# Nanobody replacements against an RNA 2',3'-cyclic phosphodiesterase

Target, an RNA 2',3'-cyclic phosphodiesterase from the Terrabacteria group: MRLFVAINFDQNVKDYLSEVQALVRSTAFKGNYTLYDNFHLTLRFLGEFPEGEVDTFCDCLDELACDAKPFTIRIGDINSFNRKDKHIVYVDVTENKEELYKLAKKLNEIIDKTIEVEDKTPFKPHITIGREVVFKNMQTALNVAPYPHPILVNEVSLMLSSRNKHNVLTYTPLYTVRLGEE

Starting nanobody, numbered sequentially along the chain: QVQLVESGGGSVQAGGSLRLSCAASGTISNLKLMGWFRQAPGKEREGVAALNLVVDFAYYADSVKGRFTVSLDNAKNTVYLQMNSLKPEDTALYYCAATASTNGRWNRLKSYDYWGQGTQVTVSA

Backbone model:
């Protein structure tokens, strides 16, 4: 099972992300754009694990929920990671990024003392909206209004990455914890 | 409201097999998880197996892995527990449970909103 730990968003946030994505799409020749239901903020990639290890990660999330408190963030700004001529385009976190770093650090400490995970990619808070994006004009500035509300971060989910019966990449929550619960 | 009705319990010799059924009715379209719990005399109710209804995978307690199999018949809205290689320690009252939430853990009682009445399984030495 291909697993990761993430923060998910409500419909209002996903509608905003979809609008930003549409603007990016209009400025590009092609790209692999994140499906509406797949918008998320990854806290930790885990990789491939047998079904029997799902409970181990659930235990890690239970411990995280006891140690971490809810907080708010704000999102906005379009940014990208350049990989040759193809871009990973994302919406950035513009306020309270430090609370996300603290949460990710707590999560990593709990996981790393419990089970060996090969992926050591440093945490960088971002919300991917497109991959392999090829811009029509590399100098085009994209201006979007930031999302106008604070976003409550009070839940963390263990996610399954799989393909459905139509071969569509799908991210499915397997287990969700609420932060600050004992 | 969701109603769950278990069936298929009974008495069997050690090494034998039984298949439990849990028929679900009512507002079942939003269920995310259905599972089996059991309670032996003098013990707490414990999770046995569960099926994620959104993706095709199952959870099992370590004590039943390789012996029990949970499955779904979508046409009948029925979850089955196939119990093979039964042992005396599998003797218990078996309950079906369901929830529409992803906030619950598959083996935690409080994760489930709907419960059946239970069906008795007795395994003799």
């Amino acid at each position: 099972m291909r697993l990761f730990v993430a923060i998910n968003f409500d419909q209002n946030v996903k509608d905003y992300l979809s609008e930003v994505q549409a603007l990016v799409r209009s400025t590009a020749f092609k790209g692999n754009y994140t499906l509406y239901d797949n918008f998320h903020l990854t806290l930790r990639f885990l990789g491939e694990f047998p079904e029997g290890e799902v409970d181990t990660f659930c235990d890690c999330l239970d411990e995280l929920a006891c140690d971490a408190k809810p907080f708010t963030i704000r999102i906005g700004d379009i940014n990208s990671f350049n990989r040759k001529d193809k871009h990973i385009v994302y919406v950035d976190v513009t306020e309270n990024k430090e609370e996300l770093y603290k949460l990710a650090k707590k999560l990593n400490e709990i996981i790393d003392k419990t089970i060996e995970v090969e992926d050591k990619t440093p945490f960088k808070p971002h919300i991917t909206i497109g991959r392999e994006v090829v811009f029509k004009n590399m100098q085009t500035a994209l201006n979007v209004a930031p999302y106008p509300h604070p976003i409550l971060v009070n839940e963390v989910s263990l996610m399954l990455s799989s393909r459905n019966k139509h071969n569509v990449l799908t991210y499915t929550p397997l287990y969700t914890v609420r932060l600050g619960e004992e | 409201q969701v109603q769950l009705v278990e069936s298929g319990g009974g008495s069997v010799q050690a090494g034998g097999s039984l298949r439990l059924s849990c028929a679900a009715s009512g507002t079942i379209s939003n269920l995310k998880l259905m599972g089996w719990f059991r309670q032996a005399p003098g013990k707490e109710r414990e999770g046995v197996a569960a099926l994620n209804l959104v993706v095709d995978f199952a959870y099992y307690a370590d004590s039943v892995k390789g012996r029990f199999t949970v499955s779904l018949d979508n046409a009948k809205n029925t979850v089955y527990l196939q119990m093979n290689s039964l042992k005396p320690e599998d003797t218990a009252l078996y309950y079906c449970a369901a929830t529409a939430s992803t906030n619950g853990r598959w083996n935690r009682l409080k994760s489930y909103d709907y419960w059946g009445q239970g069906t008795q399984v007795t395994v003799s030495a």

However plausible they look, the structures and binding effects described here are predictions, not measurements.

## Variant 1

Q: What does N103H, in the binder's CDR3, do to the starting design?

A: It brings a predicted gain. Like asparagine, histidine rests against target T176, but it also forms a hydrogen bond to target E155, which may explain the benefit. Some CDR2 contacts shift as well. This variant becomes the current lead.

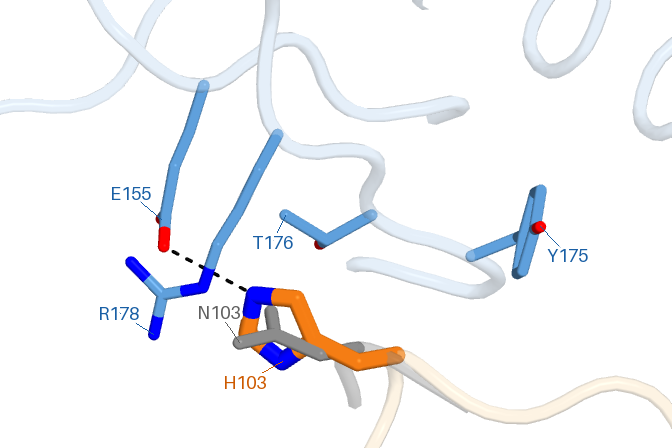
N103H near target E155, T176 and R178, with the old side chain in gray, the new one in orange and target residues in blue. These views use one predicted model apiece and draw its polar contacts as dashes; the text follows the consensus of the predictions, so the two can differ.

## Variant 2

Q: How does T102V/H103Q/K110R, all in CDR3, compare with the current lead?

A: It ranks far lower and cannot be placed reliably on the target. In the lead, binder T102 hydrogen-bonds to target T176 and binder H103 to target E155, while binder K110 has no lasting contact. The replacements could disturb those bonds, but none can be blamed individually.

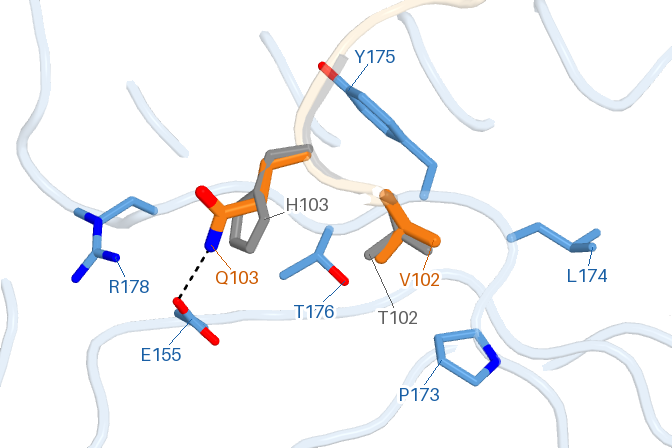
H103Q and T102V with target E155, P173, T176 and R178.

## Variant 3

Q: What follows from placing an aromatic ring in CDR3 with T102F?

A: Predicted affinity is about the same, so threonine stays. Phenylalanine gives up the hydroxyl's hydrogen bond to target T176, but keeps the backbone-to-backbone bond with that residue and the contact with target P173. The main chain appears to matter more here than the hydroxyl.

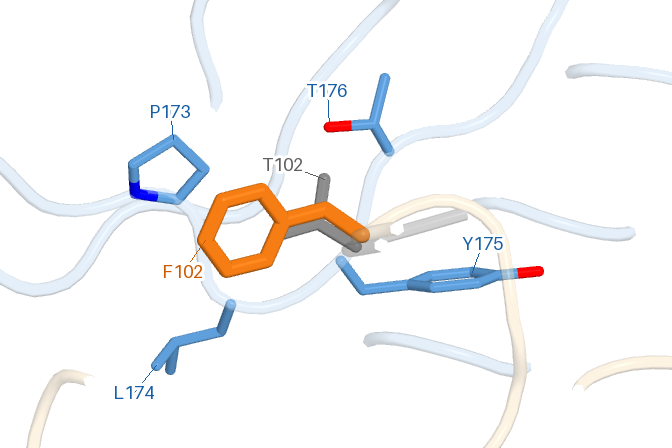
T102F beside target P173, L174, Y175 and T176.

## Variant 4

Q: How does the binder fare with two isoleucines in CDR3, T102I/G104I?

A: The predicted loss is large, and no dependable binding geometry emerges. Binder G104 only grazes target Y175 in the lead. A bulky, branched residue there might crowd the target or distort the loop, although the replacement at binder position 102 could also contribute.

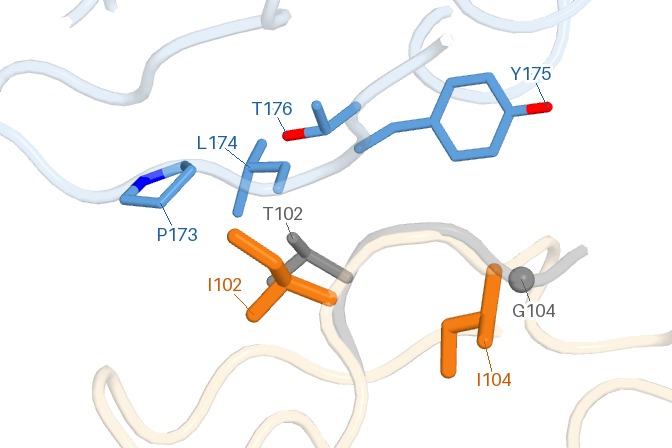
T102I/G104I alongside target P173 through T176.

## Variant 5

Q: What is the effect of H103Q alone?

A: This variant ranks lower. Glutamine, like histidine, hydrogen-bonds to target E155 and lies against target T176, so these contacts do not explain the difference. Since histidine also outranks asparagine, its ring may fit the site better than an amide does.

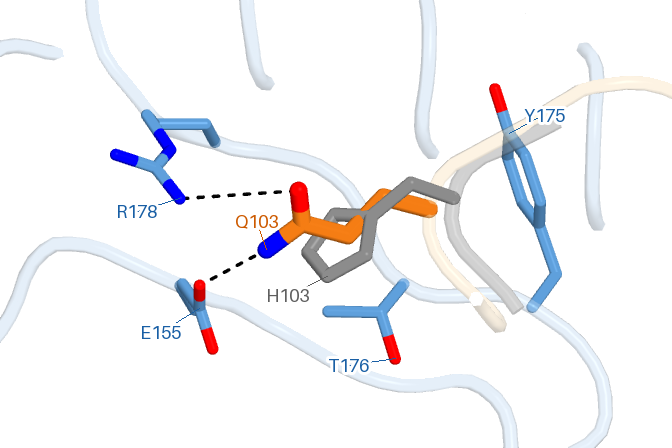
H103Q with target E155, Y175, T176 and R178.

## Variant 6

Q: In CDR2, F57L exchanges an aromatic side chain for a smaller aliphatic one. What happens?

A: Predicted affinity is higher, and F57L joins N103H in the current lead. Phenylalanine lies against target E51 and G52, whereas leucine meets target M1, E51 and V54. Nearby, binder V55 moves from target M1 to target L160 and T172, and binder H103 gains contact with target R178. Leucine may let the loop settle more snugly onto this largely nonpolar patch.

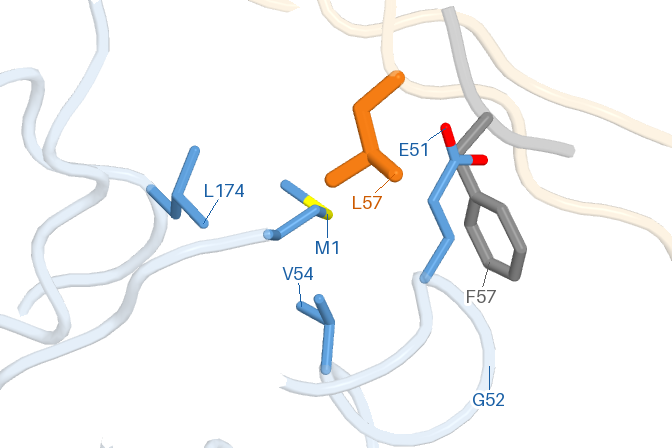
F57L among target M1, E51, G52, V54 and L174.

## Variant 7

Q: Where does R105L, in CDR3, rank?

A: Far below the current lead, with its placement on the target uncertain. Binder R105 forms salt bridges with D55, D59 and D62 on a target helix and leans against target C58 and Y175. Leucine is shorter and uncharged, so losing the match to this acidic surface is the likely cause.

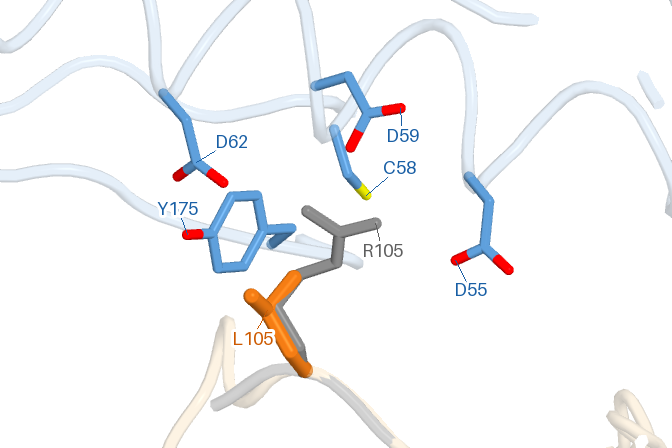
R105L overlaid on the lead's pose, with target D55, C58, D59, D62 and Y175.

## Variant 8

Q: What comes of K32F/G104A, which alters CDR1 and CDR3 together?

A: The pair gives a predicted gain, and both replacements are carried forward. Binder K32 has no persistent partner, but phenylalanine reaches target L174, a suitable hydrophobic neighbor. Alanine, like glycine, only brushes target Y175, and binder T102 loses its contact with target P173. The new ring contact plausibly helps, but this comparison cannot divide the credit.

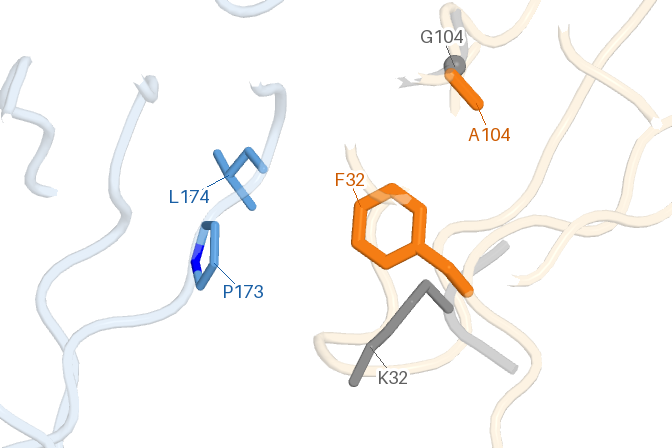
K32F/G104A with target P173 and L174.

## Variant 9

Q: Does T102V on its own change the ranking?

A: It is essentially unchanged, and the current lead keeps threonine. Valine has a similar shape, preserves the main-chain hydrogen bond to target T176 and adds packing against it. As with phenylalanine, the backbone link seems to be what counts.

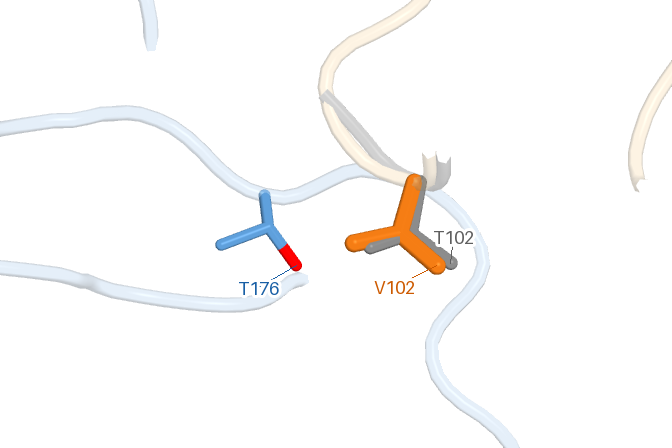
T102V next to target T176.

## Variant 10

Q: What does the more flexible side chain of L57M do in CDR2?

A: The variant ranks about level, so leucine remains. Methionine keeps the contacts with target M1, E51 and V54 but gives up target L174, which binder V55 picks up. Binder Y59 also loses touch with target V54. The patch apparently accommodates either nonpolar side chain.

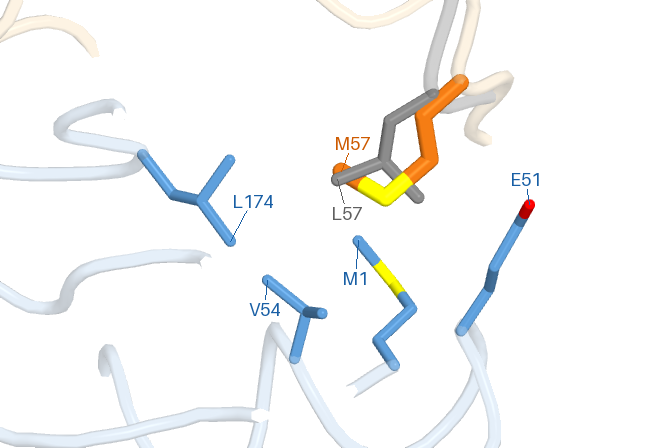
L57M among target M1, E51, V54 and L174.

## Variant 11

Q: How does A58G/T102V/H103K, spanning CDR2 and CDR3, perform?

A: Predicted affinity is lower. Lysine makes a salt bridge with target E155, but brings its positive charge close to target R178, with which histidine forms a hydrogen bond in the lead. Repulsion may outweigh the new attraction. Binder position 102 keeps its backbone bond and position 58 still skims target E51, though added flexibility from glycine cannot be excluded.

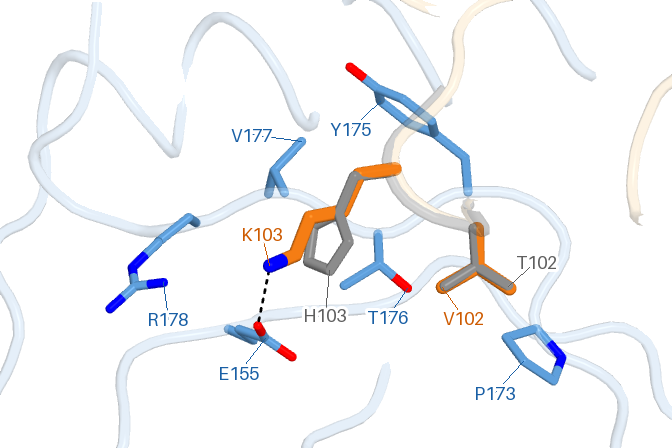
H103K and T102V near target E155, T176 and R178.

## Variant 12

Q: What is the result of F32L/N52V, in CDR1 and CDR2?

A: A predicted loss. In the lead, binder F32 sits against target L174 and binder N52 lightly touches it. Neither new side chain holds a contact, and binder L57 loses target V54. Leucine may lack the ring's reach, but its effect is not separated from that of N52V.

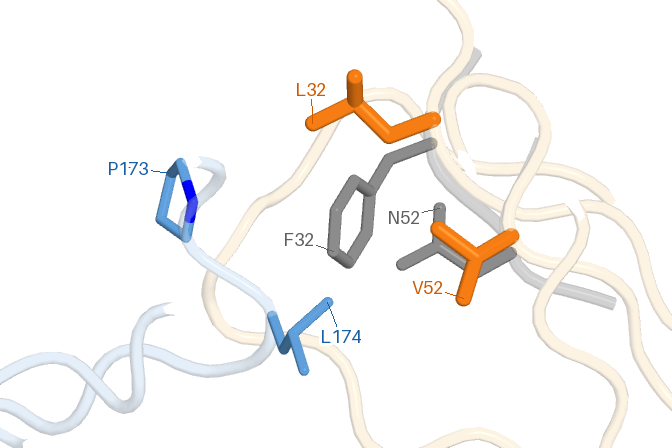
F32L/N52V with target P173 and L174.

## Variant 13

Q: A100E adds a negative charge to CDR3. How does the design respond?

A: Its predicted affinity hardly moves, and the replacement is not kept. Neither alanine nor glutamate engages the target consistently, which probably explains the indifference.

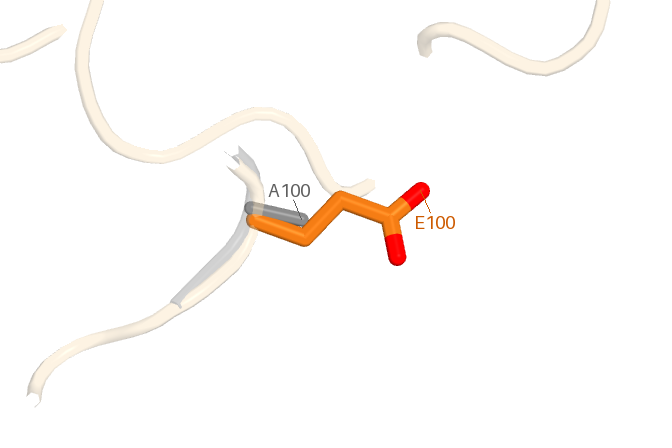
A100E, with no target residue near enough to be drawn.

## Variant 14

Q: Where does the CDR3 combination T102V/H103Q/L109P stand?

A: It ranks lower than the current lead. Glutamine retains target E155 and T176 but loses histidine's hydrogen bond and packing with target R178. Valine keeps the backbone bond, and binder position 109 has no regular target partner before or after. The earlier single replacements point toward H103Q, although proline could also strain the loop.

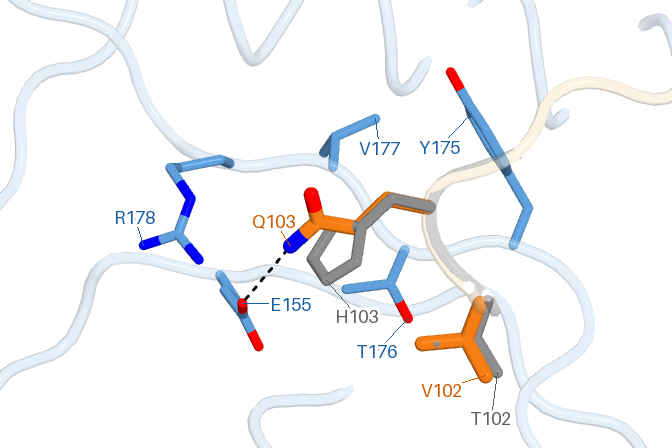
H103Q and T102V beside target E155, T176, V177 and R178.

## Variant 15

Q: What does T102V/N107Y/S111D, again within CDR3, produce?

A: It ranks higher, and all three replacements enter the current lead. Valine adds packing to its backbone bond with target T176, and binder H103 gains a hydrogen bond to that residue's backbone. Unlike asparagine, tyrosine just reaches target D59, while binder position 111 remains without a stable contact. T102V alone is neutral, so the gain presumably involves the other replacements or the combination.

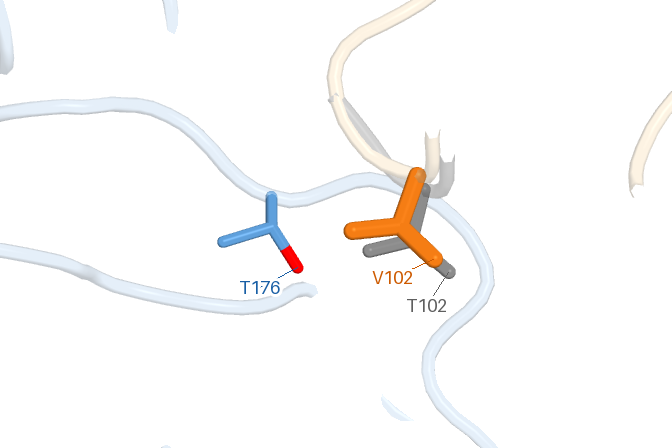
T102V, one of this variant's replacements, with target T176.

## Variant 16

Q: What happens when A104G restores the starting glycine in CDR3?

A: Predicted affinity falls. Both residues make only glancing contact with target Y175, so the contacts offer no explanation. Alanine may steady the loop by limiting backbone freedom. Together with the earlier variant containing G104I, this suggests a preference for a small side chain.

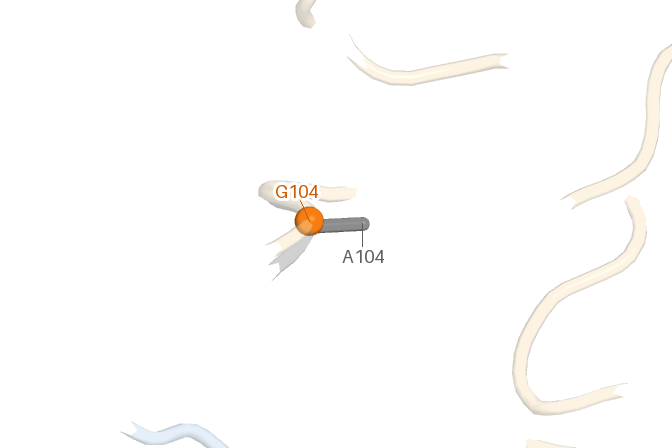
A104G, with no target residue within drawing range.

## Variant 17

Q: Binder Y107 lies near the acidic target D59. How does Y107R fare?

A: The outcome is a predicted loss. Tyrosine's light touch on target D59 disappears, and arginine forms no lasting salt bridge or other contact. A nearby opposite charge seems insufficient here, though so faint a lost contact may not explain the whole difference.

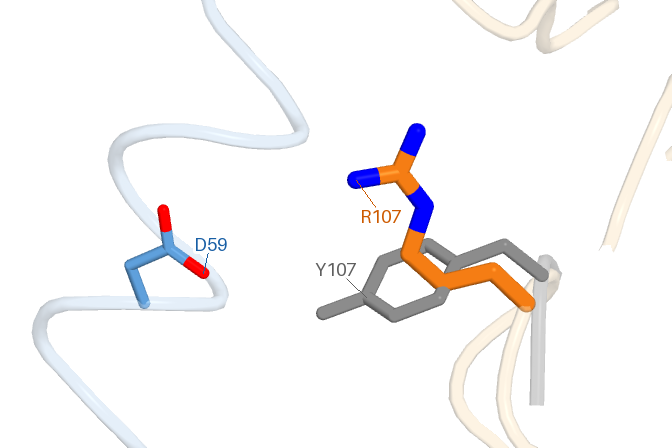
Y107R with target D59.

## Variant 18

Q: What does L57T do to the CDR2 side of the interface?

A: The design ranks far lower, and its bound arrangement is no longer predicted reliably. Binder L57 touches target M1, E51, V54 and L174. Threonine is shorter and more polar, and probably cannot fill the space that leucine, methionine and, less favorably, phenylalanine occupy.

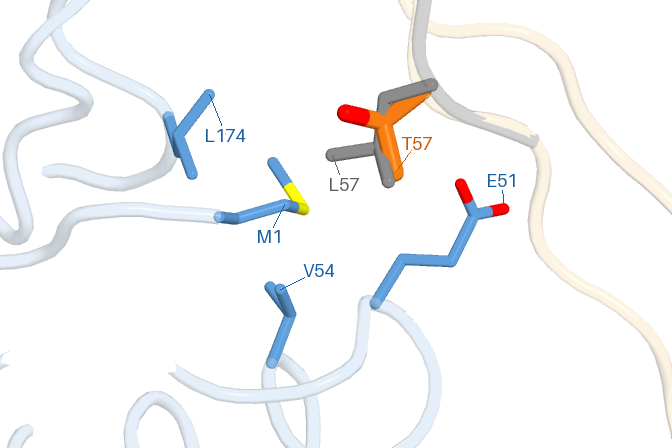
L57T overlaid on the lead's pose, with target M1, E51, V54 and L174.

## The final design

The best design is variant 15, which carries K32F/F57L/T102V/N103H/G104A/N107Y/S111D. It ranks far higher than the start, and its interface is predicted with confidence.

Final sequence: QVQLVESGGGSVQAGGSLRLSCAASGTISNLFLMGWFRQAPGKEREGVAALNLVVDLAYYADSVKGRFTVSLDNAKNTVYLQMNSLKPEDTALYYCAATASVHARWYRLKDYDYWGQGTQVTVSA

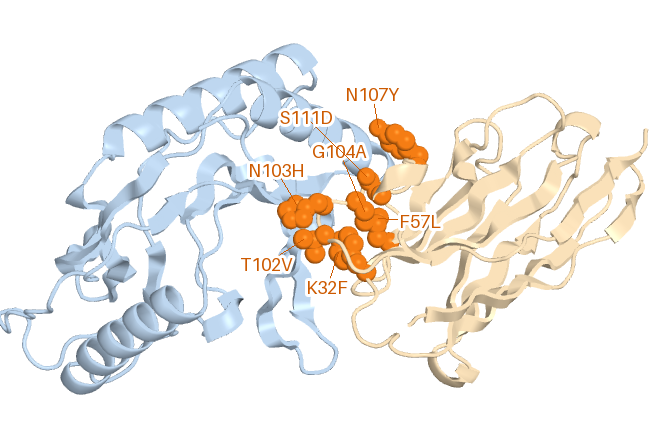
The whole final complex, with the target in pale blue, the binder in pale orange and side chains that differ from the start as orange spheres.

## What this target wants from a binder

At the target's acidic helix, the predictions favor well-placed positive charge. Binder R105 forms salt bridges with target D55, D59 and D62. Binder W106 hydrogen-bonds to target D55 and binder R108 pairs with target D62, although no variant tests these two positions.

Along the target strand around T176, they favor a backbone hydrogen bond from binder position 102, where threonine, valine and phenylalanine perform alike. Histidine is preferred at binder position 103, meeting target T176 and R178 in the final model and target E155 in earlier ones. Alanine is preferred to glycine at binder position 104, and tyrosine to arginine at 107.

On the nonpolar patch around target M1, V54 and L174, they favor leucine or methionine at binder position 57 and probably phenylalanine at 32, which is only tested alongside other replacements. Binder V54, V55 and Y59 supply further packing.

The predictions argue most strongly against exchanging binder R105 for leucine or binder L57 for threonine. They also disfavor an amide at binder position 103 and, on the weaker evidence of combined replacements, lysine there or a bulky side chain at binder position 104.